# Side-chain swaps in a nanobody against Gp437

The target is Gp437, or one domain of it: MHYEETKKDLFTLPTDYVLAHCIATDARMGAGIAVEFAKRYGGLRPKLQNMDLAIGDVILYKKNILTHQVLNLITKKYSTGKPTRDSFNQTILNLKKVVLENNIKKIGMPLIGSGLDRLSWSESRNFIQETFKDIDVEIIVCKL

The starting nanobody, numbered sequentially rather than by an antibody scheme, is: EVQLVESGGGLVQAGGSLRLSCVASGIIISNNIMAWYRQPPGNERDWVATIFRDLTVYADSVKGRFTVSRDNAKNTLYLQMNSLEPEDTATYYCWDRDNRIWGQGTLVTVSS

Predicted complex (target, then binder):
């Protein structure tokens, strides 16, 4: 595994990076970076809202070959709520399974679980690094 | 037919141990995200533990006391429960996230 944190706009990564972000089961995508994902990937929000989503789900979305694929990490029940450490960690385990099944080699993400979600970034980072340490994947965390 | 069947529940004194089993039929669970949940009387189902391959994650309330494991040859998921407390009293469910299938549950009662 290769891991990097950098000051960069997530959406400027090359299109062979799959972009990850956290959302709720209701898929409102009305706050934080989820607003930008909803704008850039038309069809994403309606597709997710038509699914029976549960905490821990990881949904890979492909709009077309010219845009980033998106990993939608379902870490909380309601968009007005917050994830727990337990719900976040469950979701990261499922993320590893989806990464392996889809042969994903390059992942870009914001400081997932931080900010509005109020989880400790250092704890989230440590769990991500431990979870992915044994597989061939590049993870770039983009912060502004 | 695809089924998950839990067993091993029962009455146990506080401080005791139980091992729950979840036997899968009609599917192979070795590469699936598998979990244990529990439903205390009159409450919602609570997450207990998740396993994927060699990775395990536990709820804080059970860390250090419970161990999830799997025997791929028997297509069986286990939950070893040690140092049981009355608060662990619940119906325990096996869940396959990949197939979204629940077992029927097995009751654990921990008496003081």
């Amino acid at each position: 595994m290769h891991y990097e944190e950098t000051k960069k706009d997530l959406f400027t990564l090359p299109t062979d990076y799959v972009l990850a972000h956290c959302i709720a089961t209701d898929a409102r995508m009305g706050a934080g970076i989820a607003v930008e994902f909803a704008k850039r990937y038309g069809g994403l929000r309606p597709k997710l809202q038509n699914m029976d989503l549960a905490i821990g789900d990881v949904i890979l979305y492909k709009k077309n070959i010219l845009t980033h694929q998106v990993l939608n990490l379902i870490t909380k029940k309601y968009s007005t709520g917050k994830p727990t450490r337990d719900s976040f960690n469950q979701t990261i385990l499922n993320l590893k399974k989806v990464v392996l099944e889809n042969n994903i080699k390059k992942i870009g993400m914001p400081l997932i679980g931080s900010g509005l979600d109020r989880l400790s970034w250092s704890e989230s980072r440590n769990f991500i690094q431990e979870t992915f340490k044994d597989i061939d994947v590049e993870i770039i965390v983009c912060k502004l | 037919e695809v089924q998950l069947v839990e067993s091993g529940g029962g009455l146990v004194q506080a401080g005791g141990s139980l091992r729950l089993s979840c036997v899968a039929s009609g599917i192979i669970i070795s590469n699936n995200i598998m979990a244990w949940y529990r439903q205390p009387p009159g409450n919602e189902r609570d997450w207990v533990a998740t396993i994927f391959r060699d990775l395990t994650v536990y709820a804080d309330s059970v860390k250090g006391r419970f161990t999830v494991s799997r025997d791929n040859a028997k297509n069986t998921l286990y939950l070893q429960m040690n140092s049981l407390e009355p608060e662990d009293t619940a119906t325990y469910y096996c869940w396959d996230r990949d197939n979204r299938i629940w077992g029927q549950g097995t009751l654990v009662t921990v008496s003081s």

All structures and effects here are computed rather than measured, each effect coming from a comparison of predicted interfaces.

## Phe52 to Leu, Tyr58 to Gly

In the predictions, swapping Phe52 to Leu and Tyr58 to Gly in CDR2 appears to compromise binding. Phe52 lies against helical target residues Lys96, Lys97 and Leu100, whereas leucine reaches only Lys96. Gly58 gives up a faint touch on target Asp86. Lost packing plausibly outweighs a new contact between binder Val57 and target Asn89. The starting design remains the parent sequence, the best so far and the basis for the next mutant.

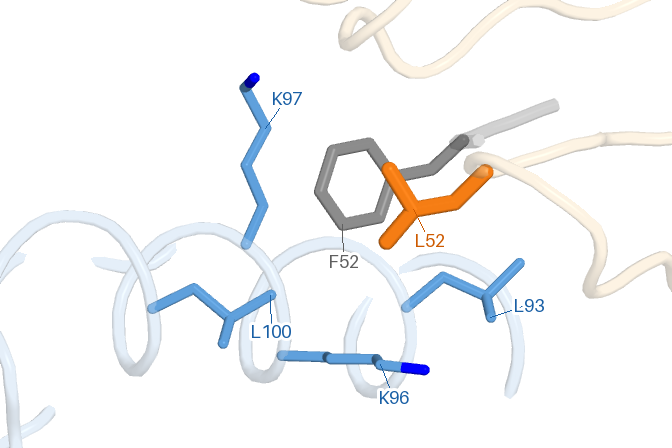
Phe52 to Leu near target Lys96, Lys97 and Leu100, with the old side chain gray, the new one orange and target residues blue. Throughout, dashed lines are the polar contacts of just the one model drawn; the text goes by what most predictions agree on, which may be fewer bonds.

## Arg53 to Gln, Asp54 to Ser, Val57 to Leu

For predicted binding, the CDR2 combination of Arg53 to Gln, Asp54 to Ser and Val57 to Leu is beneficial. Arg53 only grazes target Leu100, while Gln53 hydrogen-bonds to target Lys96. The longer Leu57 keeps valine's contacts with target Leu93 and Phe127 and adds Asn89 and Gln90. Position 54 makes no lasting contact either way, and binder Phe52 loses target Leu100. No swap can be credited alone, and all three enter the parent sequence.

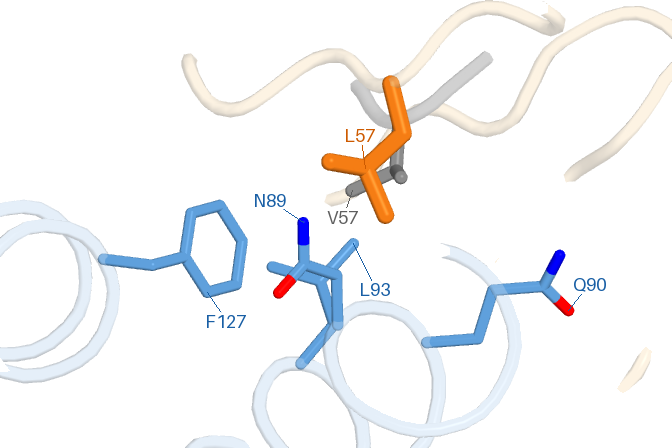
Val57 to Leu beside target Asn89, Gln90, Leu93 and Phe127.

## Asn31 to His, Thr50 to Lys, Leu55 to His, Leu57 to Ile

Against the parent sequence, the mutant with Asn31 to His, Thr50 to Lys, Leu55 to His and Leu57 to Ile is predicted to bind far more weakly. It cannot be placed reliably, so its contacts are unknown. In the parent, Thr50 brushes target Gln90 and Leu93, and a long, charged lysine may fit poorly there, though any of the swaps could contribute. None is kept.

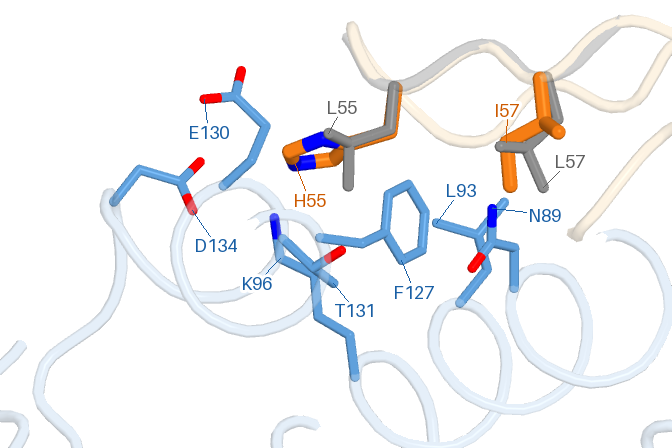
Leu55 to His and Leu57 to Ile, laid onto the parent's pose near target Leu93, Lys96 and Phe127.

## Phe52 to Trp, Leu57 to Met

If Phe52 to Trp and Leu57 to Met are engineered in, the target is expected to find the binder a looser partner. The larger Trp52 adds target Leu93 and Leu100 to its contacts, but Met57 loses Leu93, and binder Gln53 no longer bonds to target Lys96. These losses may outweigh the ring's wider reach. The parent sequence stands.

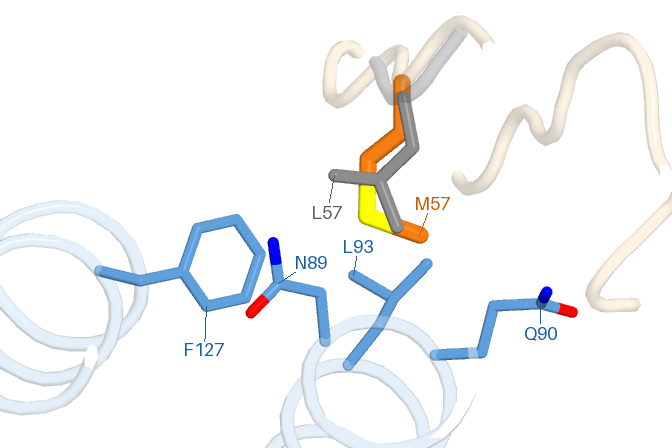
Leu57 to Met beside target Asn89, Gln90, Leu93 and Phe127.

## Asn31 to Pro, Asn32 to Asp, Ile33 to Val, Leu55 to Tyr

With Asn31 to Pro, Asn32 to Asp, Ile33 to Val and Leu55 to Tyr, the modelled grip is much looser than before. No dependable pose emerges. The parent's CDR1 meets target Lys97 through a backbone hydrogen bond at Asn31 and the side chain of Ile33. Proline could distort this loop and tyrosine could crowd CDR2, but the causes cannot be separated. The mutant is dropped.

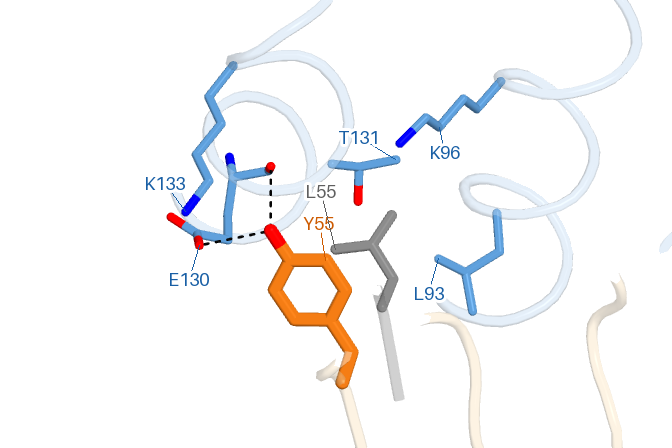
Leu55 to Tyr near target Leu93, Lys96, Glu130 and Thr131.

## Leu55 to Ile, Arg97 to Gln

By computation, swapping Leu55 to Ile and Arg97 to Gln appears to weaken binding. Ile55 stays against target Leu93 and Thr131, trading Glu130 for Phe127. In CDR3, Arg97 forms a salt bridge with Asp57 on a target strand and hydrogen-bonds to the backbone of target Ile55 and Gly56. The shorter, neutral glutamine merely skims target Asn94, which is the likelier source of the loss. Neither swap is kept.

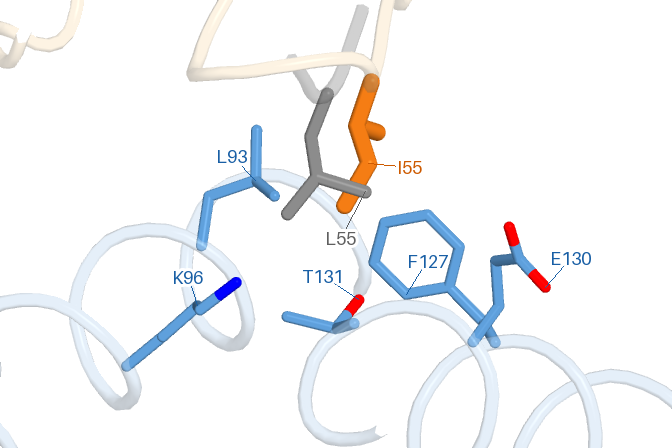
Leu55 to Ile among target Leu93, Phe127, Glu130 and Thr131.

## Gln53 to Glu, Leu57 to Phe, Arg97 to Asn, Arg100 to Gln

For modelled binding, combining Gln53 to Glu, Leu57 to Phe, Arg97 to Asn and Arg100 to Gln is strongly detrimental. The binder shifts position, and Phe57 lacks leucine's contacts with target Asn89 and Gln90. Glu53 pairs with target Lys96 and Asn97 bonds to target Gln90 and Asn94, but the arginine salt bridges to target Asp57 are gone. The new polar contacts apparently do not compensate, and the parent sequence is retained.

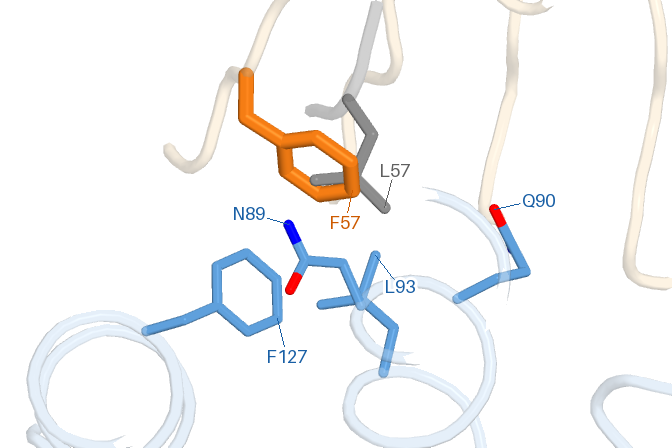
Leu57 to Phe beside target Asn89, Gln90, Leu93 and Phe127.

## Ile33 to Phe, Leu55 to Lys

Compared with the parent sequence, the mutant carrying Ile33 to Phe and Leu55 to Lys is predicted to bind much more weakly. Its placement is uncertain. Ile33 normally rests against target Asn94 and Lys97, where a ring may be too bulky, while Lys55 would bring positive charge near target Leu93 and Lys96. Both swaps are discarded.

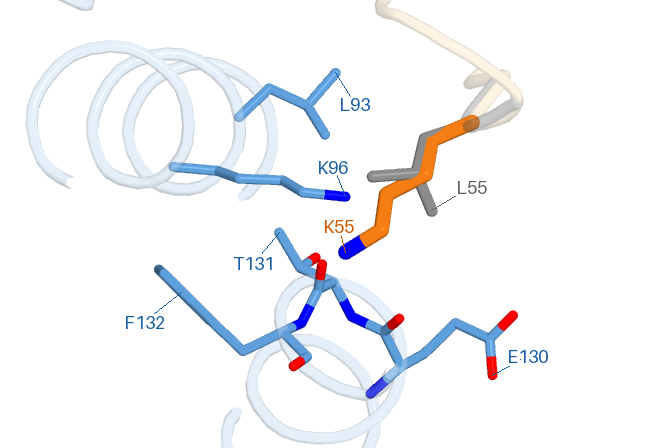
Leu55 to Lys, laid onto the parent's pose near target Leu93, Lys96, Glu130 and Thr131.

## Asn31 to Leu, Leu55 to Glu, Asp98 to Leu

Given Asn31 to Leu, Leu55 to Glu and Asp98 to Leu, the binder is expected to be a far looser partner. The prediction settles on no trustworthy arrangement. Leu98 cannot form aspartate's salt bridge with target Lys97, and Glu55 would put an acid where leucine contacts target Leu93 and Glu130. Either could be costly, and the parent sequence is unchanged.

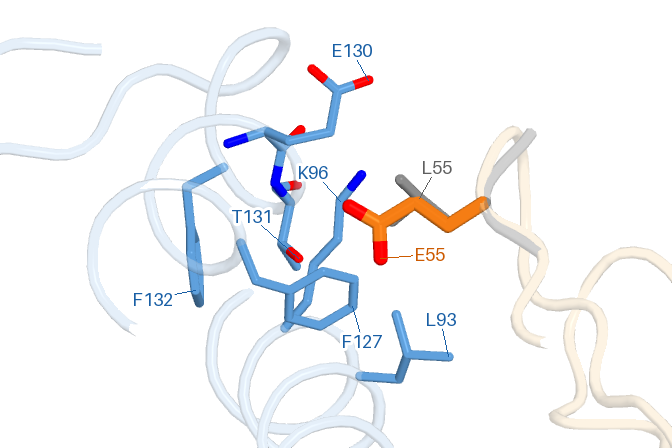
Leu55 to Glu, laid onto the parent's pose near target Leu93, Lys96, Glu130 and Thr131.

## Phe52 to Met, Leu57 to Met

After Phe52 to Met and Leu57 to Met, the predicted grip is far looser than before. The mutant has no well-defined position on the target. Both side chains remain hydrophobic, which suggests that shape also matters: flexible methionines may not reproduce the fit of a ring against target Lys96 and Lys97, or of a branched chain against target Leu93. The swaps are not adopted.

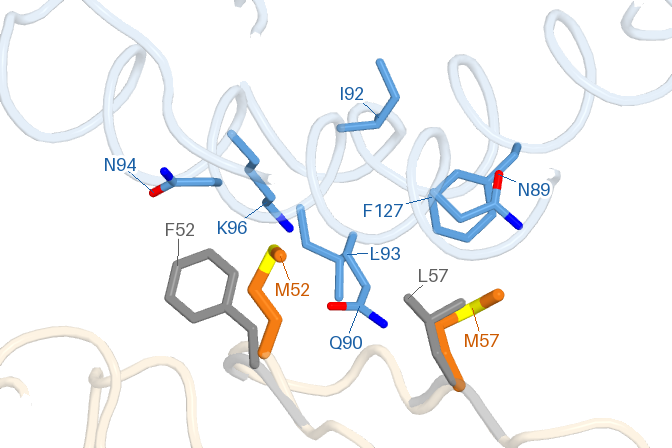
Phe52 to Met and Leu57 to Met, laid onto the parent's pose near target Gln90, Leu93, Lys96 and Phe127.

## Phe52 to Leu, Tyr58 to Trp

In the models, swapping Phe52 to Leu and Tyr58 to Trp appears to compromise binding severely. Leu52 retains target Lys97 but loses Lys96, and binder Asp98 stops packing against target Lys97. Trp58, like tyrosine, scarcely reaches target Asp86. As in the first mutant, leucine covers less of the helix than phenylalanine, although this hardly explains so large a drop. The parent sequence stays.

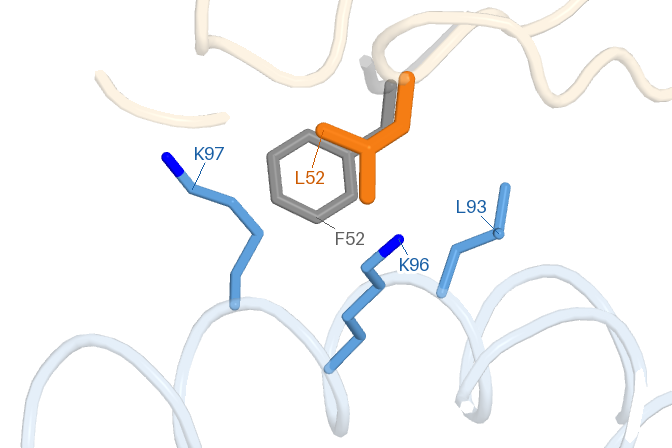
Phe52 to Leu beside target Leu93, Lys96 and Lys97.

## Arg97 to Trp, Arg100 to Gln

For computed binding, pairing Arg97 to Trp with Arg100 to Gln is detrimental. Trp97 leans on target Asn94 and Gln100 has no stable partner, leaving target Asp57 without either arginine. Binder Thr50 gains a hydrogen bond to target Gln90, while binder Trp47 loses its packing there. Charge pairing seems more valuable than bulk in this part of CDR3, and both arginines remain in the parent sequence.

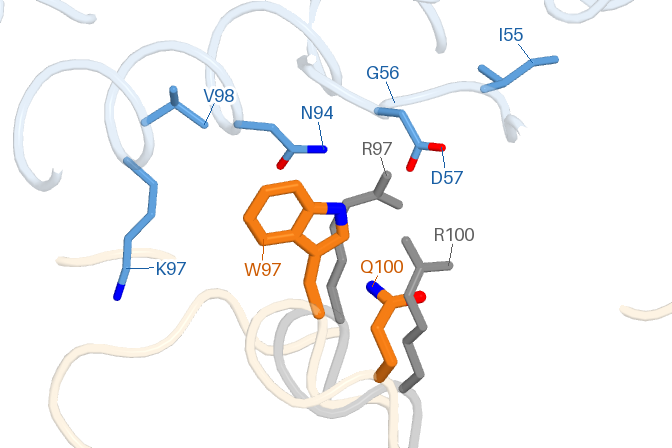
Arg97 to Trp and Arg100 to Gln near target Ile55, Gly56, Asp57 and Asn94.

## Ile33 to Ser, Phe52 to Glu, Leu57 to Phe

Relative to the parent sequence, the mutant with Ile33 to Ser, Phe52 to Glu and Leu57 to Phe is predicted to bind far more weakly. No reliable complex is obtained. Ser33 and Glu52 remove hydrophobic surface that lies along target Lys97 in the parent. An acid might seem to suit the target's lysines, but their hydrocarbon stems may be what position 52 uses. Nothing is carried forward.

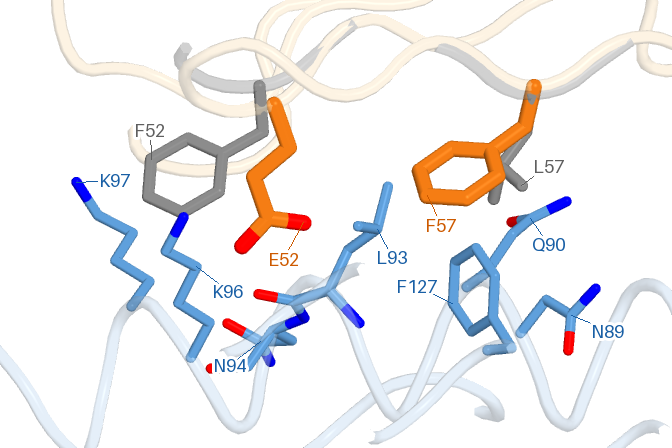
Phe52 to Glu and Leu57 to Phe, laid onto the parent's pose near target Leu93, Lys96, Lys97 and Phe127.

## Phe52 to Trp, Leu55 to His

If Phe52 to Trp and Leu55 to His are introduced, the target is expected to find the binder a tighter partner. Trp52 adds target Leu93 to its lysine contacts. His55 loses target Glu130, keeps Leu93 and Thr131, and hydrogen-bonds to Lys96 in place of binder Gln53. Its ring, able both to pack and to bond, plausibly suits this partly polar site. Each swap appeared earlier in a poorer mutant, so context evidently matters. Both join the parent sequence.

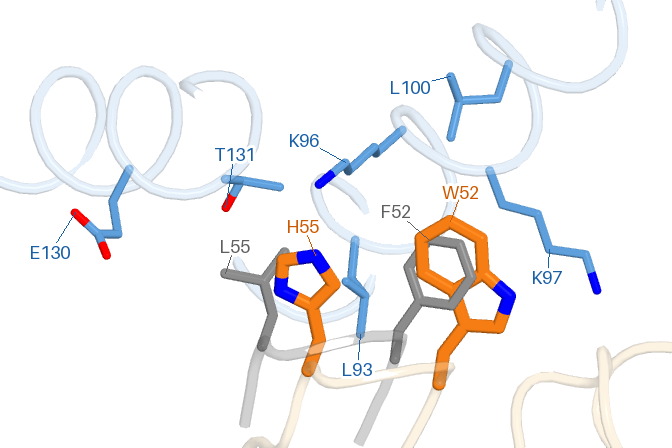
Phe52 to Trp and Leu55 to His among target Leu93, Lys96, Lys97 and Thr131.

## His55 to Val, Arg100 to Asn

With His55 to Val and Arg100 to Asn, the computed grip is much looser than before. The binder's location is unresolved. Valine cannot supply histidine's hydrogen bond to target Lys96, nor asparagine the salt bridge to target Asp57, so the mutant probably suffers at separate sites. The parent sequence is kept.

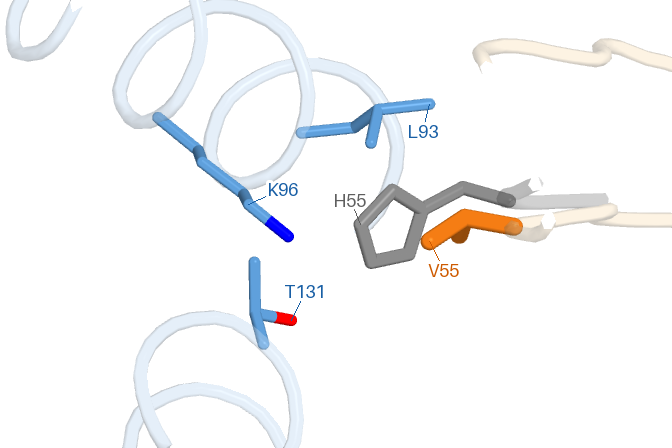
His55 to Val near target Leu93, Lys96 and Thr131.

## Ile29 to Val, Asn31 to Thr

According to the predictions, swapping Ile29 to Val and Asn31 to Thr in CDR1 appears to impair binding greatly. Position 29 has no persistent target contact before or after, and Thr31 preserves the backbone hydrogen bond to target Lys97. The contacts do not explain the result. The mutant is set aside.

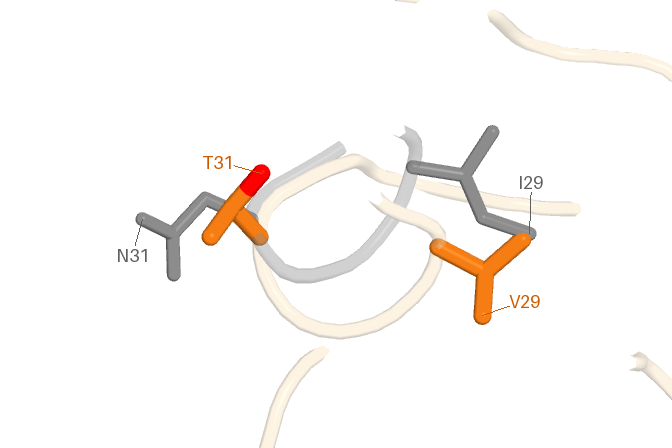
Ile29 to Val and Asn31 to Thr, with no target residue close enough to be drawn.

## Ile29 to Val, Asn31 to Thr, Trp52 to Phe, Asn99 to Thr

For predicted binding, the set of Ile29 to Val, Asn31 to Thr, Trp52 to Phe and Asn99 to Thr is beneficial. Phe52 matches tryptophan's contacts with target Leu93, Lys96 and Lys97. Thr31 only grazes target Lys97, and positions 29 and 99 have no steady partners. Binder Gln53 regains its bond to target Lys96, binder His55 adds one to the backbone of target Thr131, and binder Arg97 meets target Asn94.

The CDR1 swaps fare badly on their own, so the reversal involves Phe52, Thr99 or both, perhaps because the smaller ring lets its neighbors settle. This mutant becomes the parent sequence.

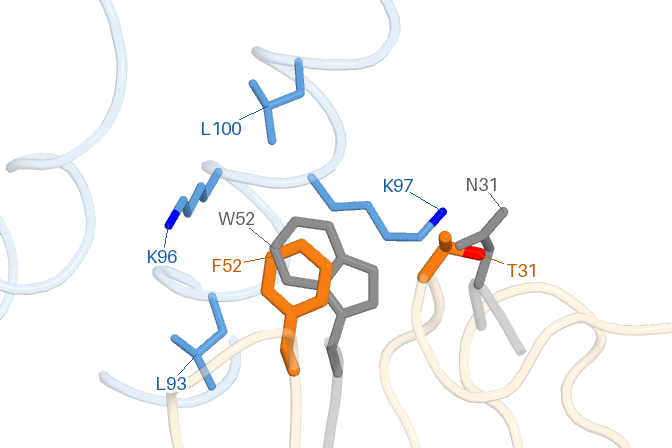
Trp52 to Phe and Asn31 to Thr, shown with target Leu93, Lys96, Lys97 and Leu100.

## Thr31 to Asn, Gln53 to Glu, His55 to Leu, Thr99 to Asn

Set against the parent sequence, the mutant with Thr31 to Asn, Gln53 to Glu, His55 to Leu and Thr99 to Asn is predicted to bind much more weakly. Leu55 still touches target Leu93 and Thr131 but lacks histidine's hydrogen bonds. Glu53 forms a salt bridge with target Lys96, yet sits near the like charge of target Asp134. These costs may outweigh the restored backbone bond from Asn31 to target Lys97. The swaps are not kept.

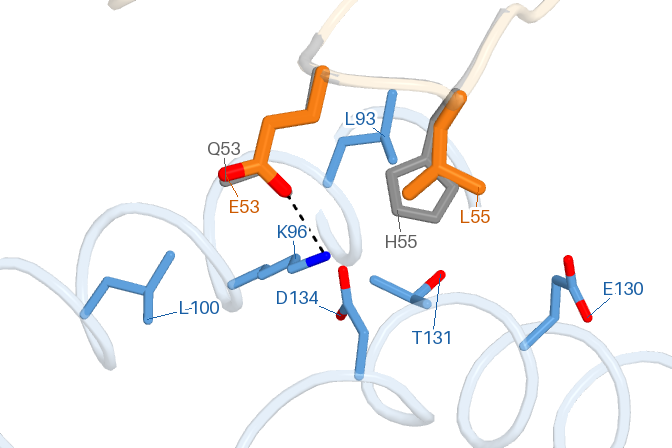
His55 to Leu and Gln53 to Glu near target Leu93, Lys96, Thr131 and Asp134.

## Final design

The best design carries Val29, Thr31, Gln53, Ser54, His55, Leu57 and Thr99. It has a confidently modelled interface and is predicted to bind far better than the starting nanobody.

Its sequence is: EVQLVESGGGLVQAGGSLRLSCVASGIIVSTNIMAWYRQPPGNERDWVATIFQSHTLYADSVKGRFTVSRDNAKNTLYLQMNSLEPEDTATYYCWDRDTRIWGQGTLVTVSS

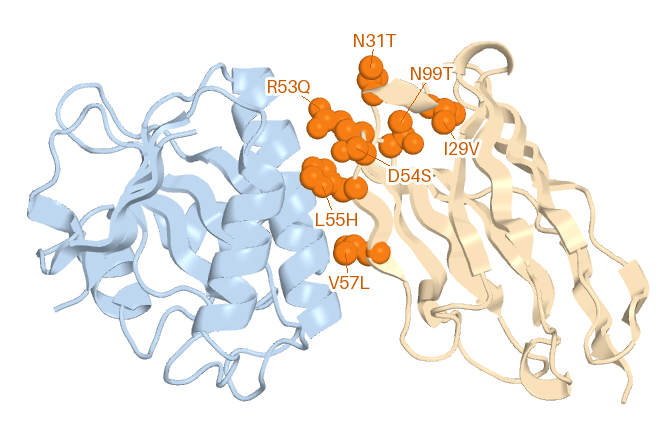
The final complex, with the target pale blue, the binder pale orange and side chains that differ from the start as orange spheres.

## What Gp437 wants from a binder

The predictions favor hydrophobic cover along the target helix bearing Leu93, Lys96 and Lys97. On the binder, this means an aromatic ring at 52 (phenylalanine in the best design), Leu57 reaching target Leu93 and Phe127, Ile33 against target Asn94 and Lys97, and framework Trp47 against target Asp86 and Gln90. Beside this patch they favor hydrogen bonding, with binder Gln53 and His55 engaging target Lys96, and His55 also reaching the backbone of target Thr131.

In CDR3, they favor complementary charges. Binder Arg97 and Arg100 pair with target Asp57, Arg100 also reaches target Asp52, and binder Asp98 pairs with target Lys97 despite the nearby target Glu101.

The predictions disfavor mutants that remove either arginine, put a nonaromatic residue at binder position 52, replace Leu57, or place a charge at 55 or glutamate at 53. Because every mutant combines swaps, these preferences are inferences, and each is best judged alongside its neighbors.